Target, the chemotaxis protein CheW: MSELQIVVFSLNNDLCGADTLQIKQIIKYQEVTKMPQMPEFVDGVVNLRGNVVPIINLNKRFSLGDTEITKKTKVLISEVDGQFIGYIVNDVYELMKLEEEEIEVLPDILRQAGNKYLKSVGKKGEKIISILDLSSILDRNELQTLKS

Starting design, an 85-residue minibinder: SDKEVFRKELKKFKKLLKKYEKIYEKYKGFFKKKVRKMLEILLNANEEVLEYAKGQKDPRIGAVIAKMARLALKASFKEILALNQ

Co-folded model of the target and the binder:
């Protein structure tokens, strides 16, 4: 029996989650420094204690429309291949533990279909949670672009 | 109802997939060879995902799969087309 602990957050009106092990820090949204020549889904960078951290707009990345920045807006800080990446989300709600039977693991064909980031779907009570793999949101080329 | 939401999301996903398949068939002779291959793989994979979503017993999970597949298809098709210049 495997147990998964996730941070539950919103993207637009969708309930999402990500493995707590993929999240180094959760911070309030702060104004980014815009960077020319970046993909549309990169809103800019912030300086976090001497680290230049690119900030990814997940709503733009997933074609869910623009993100309305509010007082509830949060940034999930993850480390991917030794690089800190920030992911803008609409709000963060809770930590949740999911048992194996509460998780529907999705088949690998979804990756060839263009879905590199939806890992599984959690079902707990009335909640349906899209569980994302934060390390898979950017492909290798996109990560290389952000390193510069 | 949950079943009705599922049916609507499946319909949206299927509609987009058929639209892109028609675009591919109409313009495939104008695509670069590598772009054409990437689009074929994408479209064929999404036909499999459509059948997988249809087979879901829980309509709430089926609806999530169908919606996310549609959004991923839309983003990927545009991204691949951009490579053709």
């Amino acid at each position: 029996m495997s147990e998964l602990q996730i941070v539950v957050f919103s993207l637009n009106n969708d309930l999402c989650g990500a493995d707590t092990l993929q999240i180094k820090q959760i911070i309030k949204y702060q104004e980014v420094t815009k960077m020319p020549q970046m993909p549309e889904f990169v809103d800019g960078v912030v300086n976090l204690r001497g680290n230049v951290v690119p900030i990814i707009n997940l709503n733009k990345r997933f074609s869910l429309g623009d993100t309305e920045i509010t007082k509830k807006t949060k940034v999930l800080i993850s480390e991917v291949d030794g690089q800190f990446i920030g992911y803008i989300v609409n709000d963060v709600y809770e930590l949740m533990k999911l048992e194996e039977e509460e998780i529907e693991v999705l088949p690998d064909i979804l990756r060839q279909a263009g879905n590199k980031y939806l890992k599984s779907v959690g079902k707990k009570g009335e909640k349906i949670i899209s569980i994302l793999d934060l390390s898979s949101i950017l492909d290798r080329n996109e990560l290389q672009t952000l390193k510069s | 109802s949950d079943k009705e939401v599922f049916r609507k999301e499946l319909k949206k996903f299927k509609k987009l997939l058929k639209k892109y398949e028609k675009i591919y068939e109409k313009y495939k002779g104008f695509f670069k060879k590598k772009v054409r291959k990437m689009l074929e793989i994408l479209l064929n994979a999404n036909e499999e995902v459509l059948e997988y979503a249809k087979g879901q017993k829980d309509p709430r999970i089926g609806a999530v799969i169908a919606k996310m597949a549609r959004l991923a298809l839309k983003a990927s098709f545009k991204e691949i087309l951009a490579l053709n210049q």

The site centres on a largely nonpolar stretch of CheW, comprising L106, P107 and the helical residues I109, L110 and A113, followed by a loop carrying G114, N115 and L118. Binder helix 2 lies along the helical part. Binder helix 3 crosses the loop and reaches a charged rim that includes target D14, E104, K123 and E142. All the structures here, and the effects judged from their interfaces, are computed rather than measured.

Step 1 makes two substitutions in the starting design, D58P and A75L. Binder D58, in the loop before helix 3, forms a salt bridge with target K123, while A75 on helix 3 only grazes target S63. The pair is strongly disfavored by the calculation, so the starting design remains the incumbent, the best design so far and the base for the next step. No reliable bound arrangement emerges. Proline removes the charge and restricts the loop backbone, which could matter, but the two substitutions cannot be judged separately here.

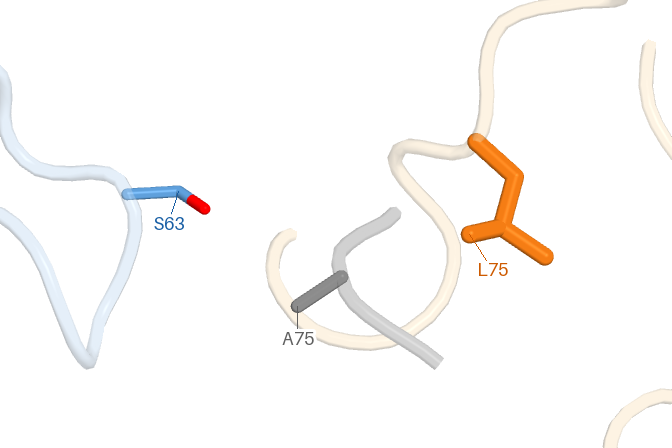
A75L near target S63, with the variant laid onto the earlier design's pose and the old side chain gray, the new one orange and target residues blue. Dashes in these pictures mark polar contacts in a single prediction; the text goes by what most predictions agree on, which may be fewer bonds.

Step 2 tries V49E on helix 2, where the valine sits against target I109, L110 and A113. The substitution is predicted to be neutral and is not kept. The glutamate hydrogen-bonds to target N115, and contacts shift around it: binder L42 and A45 lose some, while binder Y52 and V64 gain others. These gains plausibly offset the lost nonpolar packing.

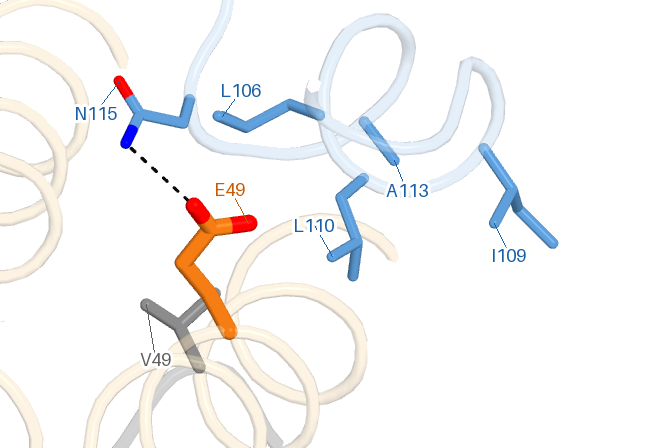
V49E with target L106, I109, L110, A113 and N115.

Step 3 combines A45I and A75T. Binder A45 on helix 2 nestles against target I109, Q112 and A113, and A75 lies at the edge of target S63. This variant is a poorer predicted binder. The isoleucine keeps Q112 and A113 but loses I109, binder N46 loses its packing with target A113, and the threonine makes only glancing contacts. A branched side chain at 45 may hold the helices apart, though it is not tested alone.

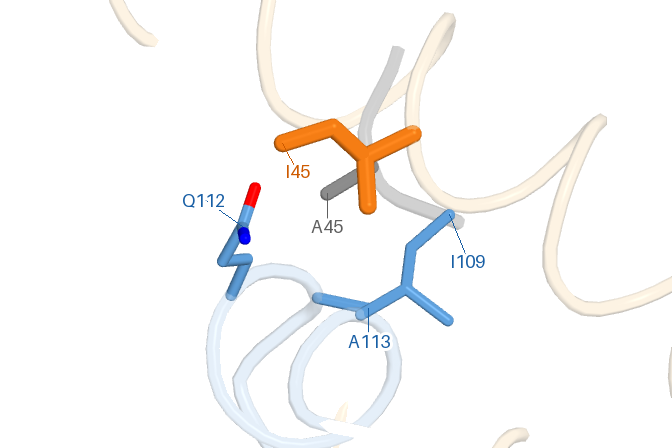
A45I beside target I109, Q112 and A113.

In step 4, A45M changes the same alanine, and L71F replaces a helix 3 leucine that rests against target L64. Together they are predicted to impair binding. Both new residues keep their predecessors' partners, but binder L42 and N46 lose packing with target A113, and binder A72 with target G114, despite gains elsewhere. The added bulk seems to disturb the close fit at the end of the target helix.

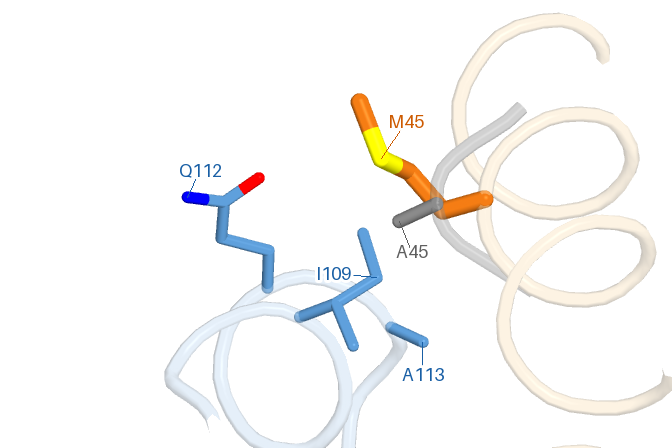
A45M beside target I109, Q112 and A113.

Step 5 is A72H alone, at a helix 3 alanine lying against target G114 and N115. It is predicted to be highly deleterious, and the binder can no longer be placed with confidence. An alanine facing a glycine lets two backbones approach closely, so there is probably no room for an imidazole ring.

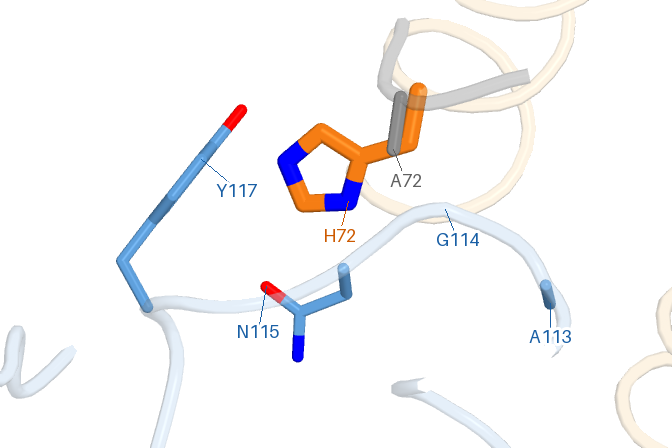
A72H with target A113, G114, N115 and Y117.

Step 6 introduces I61D near the start of helix 3, where the isoleucine leans on target E104. The variant is predicted to bind far worse. There is no trustworthy complex to inspect, but the chemistry suggests a cause: aspartate gives up nonpolar surface and puts a negative charge next to a glutamate.

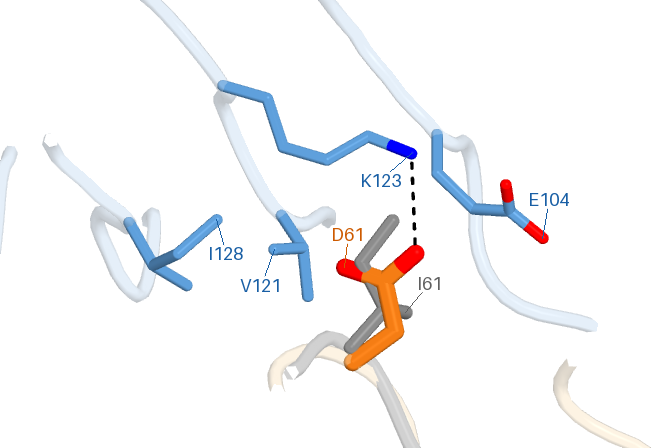
I61D with target E104, V121, K123 and I128.

Step 7 makes L42I on helix 2, at a leucine touching target A113. The calculation has no real preference, and the incumbent stays. Isoleucine makes the same contact, which suggests that either branching pattern supplies the nonpolar surface used here.

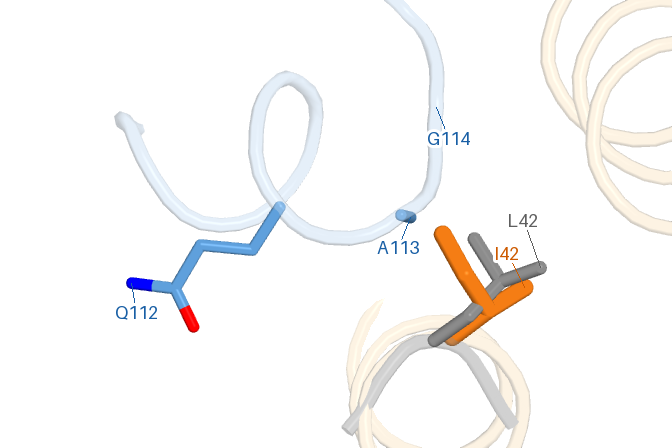
L42I near target Q112, A113 and G114.

Step 8 pairs R60Y with A75K. Binder R60 on helix 3 lies across target I128, close to the similarly charged target K123, and A75 brushes target S63. The result is a much poorer predicted binder. With no dependable pose, the contacts cannot show whether the tyrosine, the lysine or both are responsible.

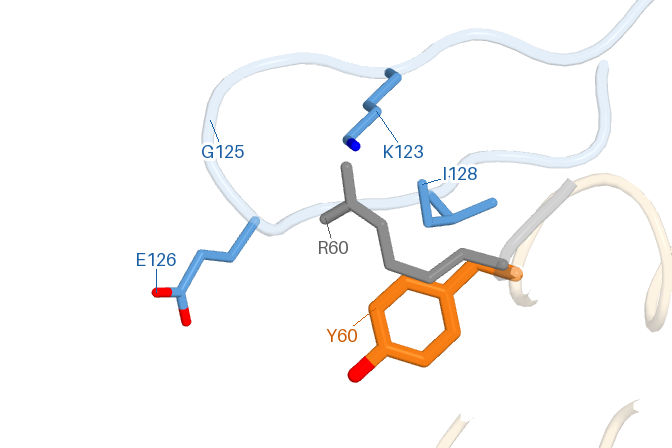
R60Y with target K123, G125, E126 and I128.

Step 9 brings A45V and A72W, at the alanines facing the target's I109, Q112 and A113 patch and its G114 and N115 loop, respectively. The calculation strongly disfavors the combination and finds no convincing placement. Since histidine alone at 72 has a similar effect, crowding by the still larger tryptophan is the likely cause, although the valine may contribute.

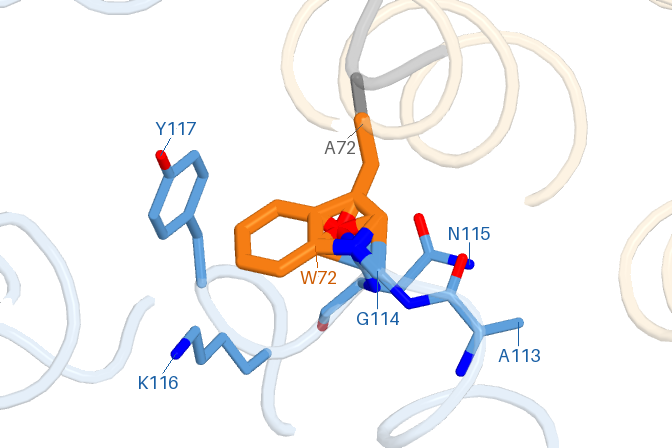
A72W with target A113, G114, N115, K116 and Y117.

Step 10 tests K14S on binder helix 1, where the lysine has no consistent contact with CheW. Predicted binding is essentially unchanged, and the substitution is not retained. The serine finds no partner either, as expected for a position away from the interface.

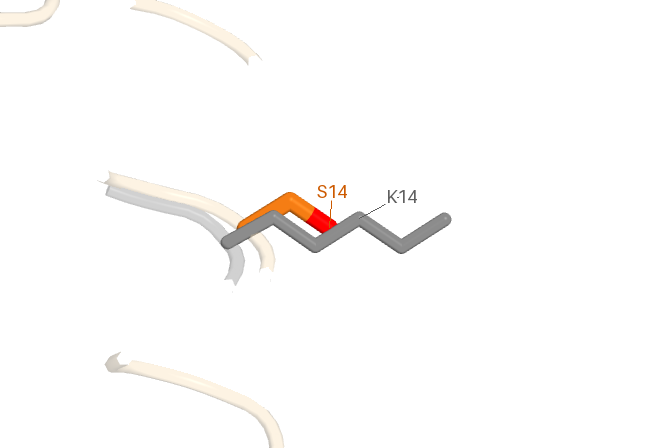
K14S on the binder, with no target residue close enough to draw.

Step 11 is M68S, in the middle of helix 3, where the methionine contacts target L118. It is predicted to improve binding, and this variant becomes the incumbent. The serine exchanges that nonpolar contact for a hydrogen bond to target N115. An asparagine amide covered by a binder benefits from a polar partner, so a small hydroxyl side chain may suit this spot better than a long, flexible hydrophobic one.

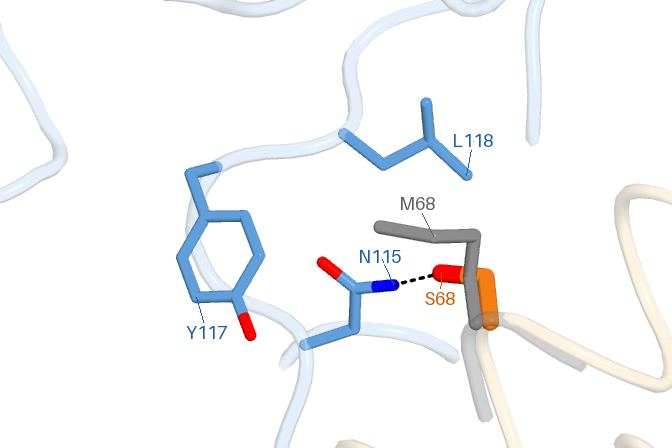
M68S with target N115, Y117 and L118.

Step 12 adds A75T and Q85N to the design now carrying S68. Binder A75 only skims target S63, and the C-terminal Q85 has no stable partner. The pair is predicted to be neutral and is left behind. The threonine hydrogen-bonds to target S63, binder E79 gains a salt bridge with target R61, and binder N85 stays clear. Polar contacts at an exposed edge compete with water, which may explain why these add so little.

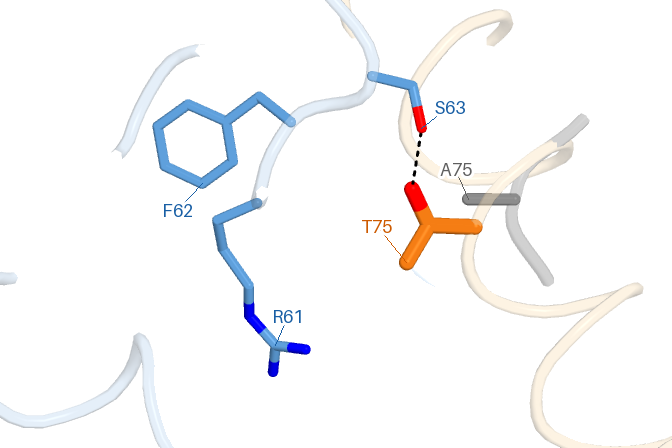
A75T near target R61, F62 and S63.

Step 13 tries N46W with A75L. Binder N46 on helix 2 touches target A113 and hydrogen-bonds to its backbone, while A75 remains marginal to target S63. The variant is predicted to bind much worse. Tryptophan retains both interactions with A113, and the leucine grazes target R61 and Y117. However, binder A45 loses target Q112 and binder A72 loses target G114, while other contacts appear. The indole may shift the fit, but the contacts do not clearly explain so large a drop.

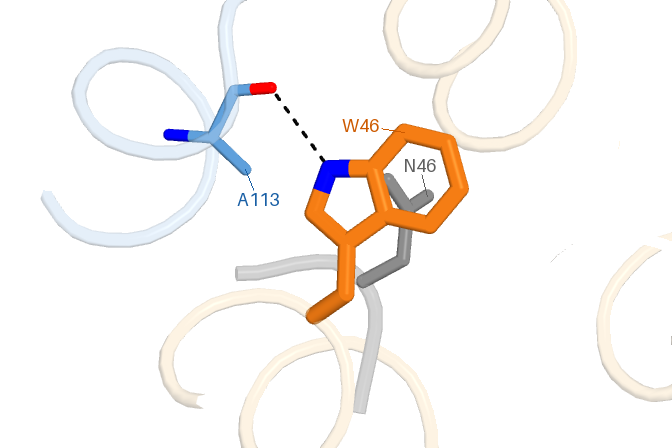
N46W beside target A113.

Step 14 combines Q56E and A69T. Binder Q56, in the loop between helices 2 and 3, just reaches target E104, and A69 on helix 3 has no regular contact. This pair is favored by the calculation, and both join S68 in the incumbent. The threonine hydrogen-bonds to target N115, whereas the glutamate sits near the like charge of E104. Further satisfying N115 is the more plausible source of the gain, though neither substitution is isolated.

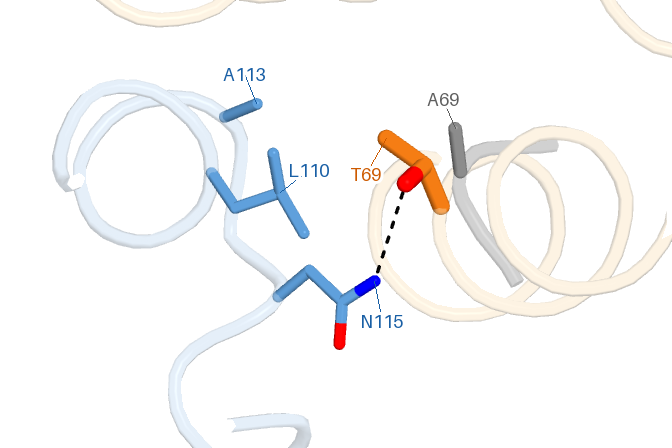
A69T with target L110, A113 and N115.

Step 15 makes A45H and S68V, changing the alanine against target I109, Q112 and A113 and the serine bonded to target N115. The combination is predicted to be strongly deleterious. Histidine adds a hydrogen bond to the target Q112 backbone, and valine meets target Y117 and L118, but neither binder 68 nor T69 now hydrogen-bonds to N115. The links from binder Y52 to target E104 and from binder D58 to target K123 also go. Stranding N115 and enlarging position 45 could both be costly.

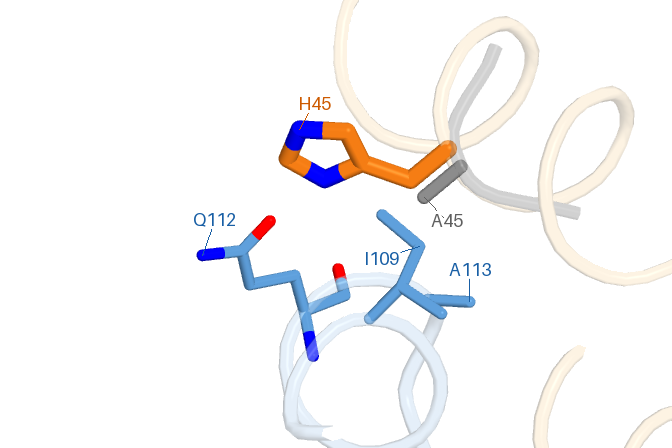
A45H beside target I109, Q112 and A113.

Step 16 is N46E alone, at the asparagine bonded to the backbone of target A113. It is predicted to impair binding severely. The glutamate holds no lasting contact, and helix 2 sits differently: binder L42 and A45 lose packing while binder I41 and E48 pick some up. Asparagine can donate a hydrogen bond to a backbone carbonyl and a carboxylate cannot, so an anchor is probably lost. The tryptophan variant keeps that bond, suggesting that size matters as well.

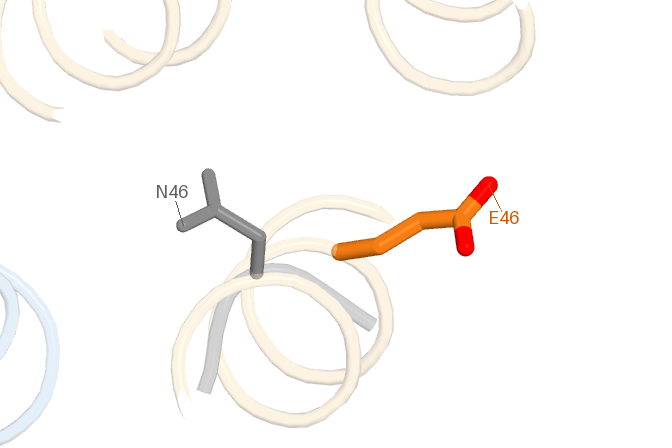
N46E, with the old binder laid onto the new pose and no target residue close enough to draw.

Step 17 takes R60Y by itself, replacing the arginine that lies over target I128 and near target K123. The variant is a poorer predicted binder than the incumbent. Tyrosine keeps the I128 contact and removes the like-charge pairing, so the contacts alone do not account for the loss. One possibility is that the arginine's charge and reach are useful near target E126.

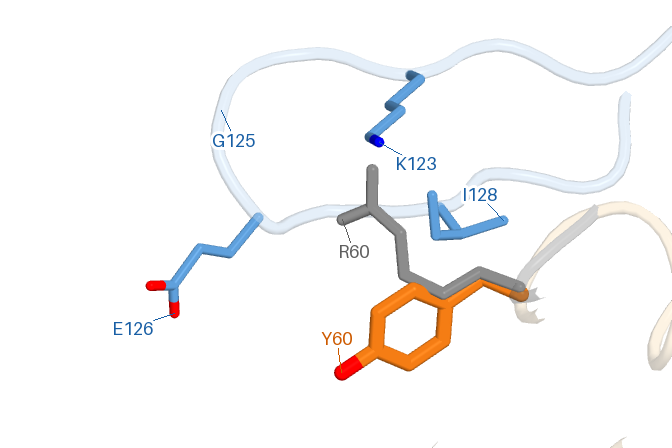
R60Y among target K123, G125, E126 and I128.

Step 18 pairs E56Y with R60K. Binder E56 neighbours target E104, and R60 again rests on target I128 near K123. The calculation disfavors this variant. The tyrosine touches and hydrogen-bonds to E104, but binder Y52 loses its own bond to that residue. The lysine keeps I128 and forms a salt bridge with target E126. The new tyrosine may simply displace an existing partner, or lysine may be an imperfect stand-in for arginine's broad guanidinium group.

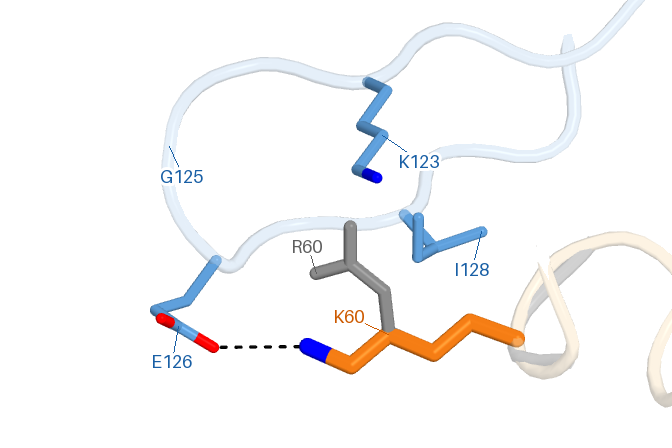
R60K among target K123, G125, E126 and I128.

Step 19 combines D2P with A75L. Binder D2, at the start of helix 1, has no persistent target contact, and A75 lightly meets target S63. The pair is predicted to be beneficial and is carried forward. The proline stays off the interface, and the leucine skims target R61, F62 and Y117. Binder V64 gains target L118 and binder A72 trades target G114 for Y117, although binder Y52 loses its bond to target E104. Leucine may help seat helix 3, or proline may suit the helix start. Either way, leucine at 75 can be accommodated, which points suspicion at D58P and N46W in steps 1 and 13, though the backgrounds differ.

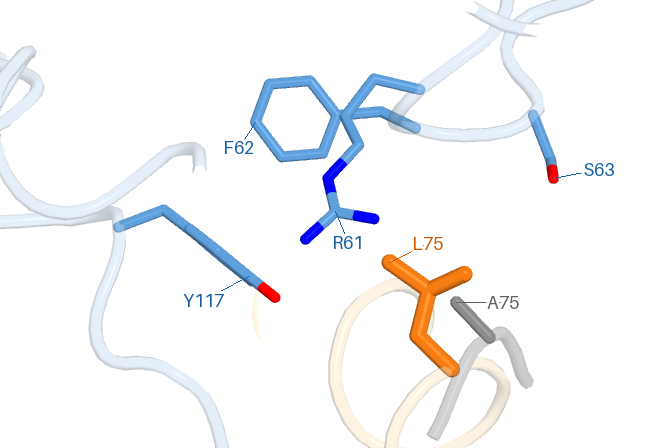
A75L with target R61, F62, S63 and Y117.

The best design overall carries D2P, Q56E, M68S, A69T and A75L. It is a far better predicted binder than the starting design, and its interface is modelled with confidence.

Final design: SPKEVFRKELKKFKKLLKKYEKIYEKYKGFFKKKVRKMLEILLNANEEVLEYAKGEKDPRIGAVIAKSTRLALKLSFKEILALNQ

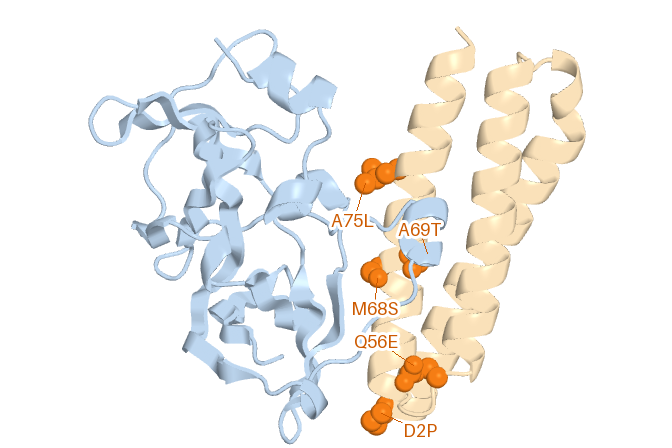
The whole final complex, with the target pale blue, the binder pale orange and the side chains that differ from the start as orange spheres.

For this face of CheW, the predictions favor a close, mostly nonpolar fit of binder helix 2 against target I109, L110 and A113. Binder L42, A45 and V49 supply it, supported by E48 and Y52, with N46 as a compact hydrogen-bond donor to the target A113 backbone. There is some latitude, since isoleucine at 42 and glutamate at 49 are tolerated. On helix 3, the calculation prefers small hydroxyl side chains facing target N115, most clearly serine at 68 and probably threonine at 69. Around them, it favors keeping a hydrophobic residue at binder 61 and arginine at 60, which in the final model engages target E126 and I128. Binder V64, I65 and L71 add nonpolar contacts, K67 pairs with target D14, and position 75 has room for leucine.

The predictions argue against a ring in place of binder A72 and against acidic side chains at binder 46 or 61. Extra bulk at 45 or 46 and proline at 58 also look risky, although those appear only in paired substitutions. Above all, the favored designs give target N115 polar partners while keeping small side chains where the two proteins approach most closely.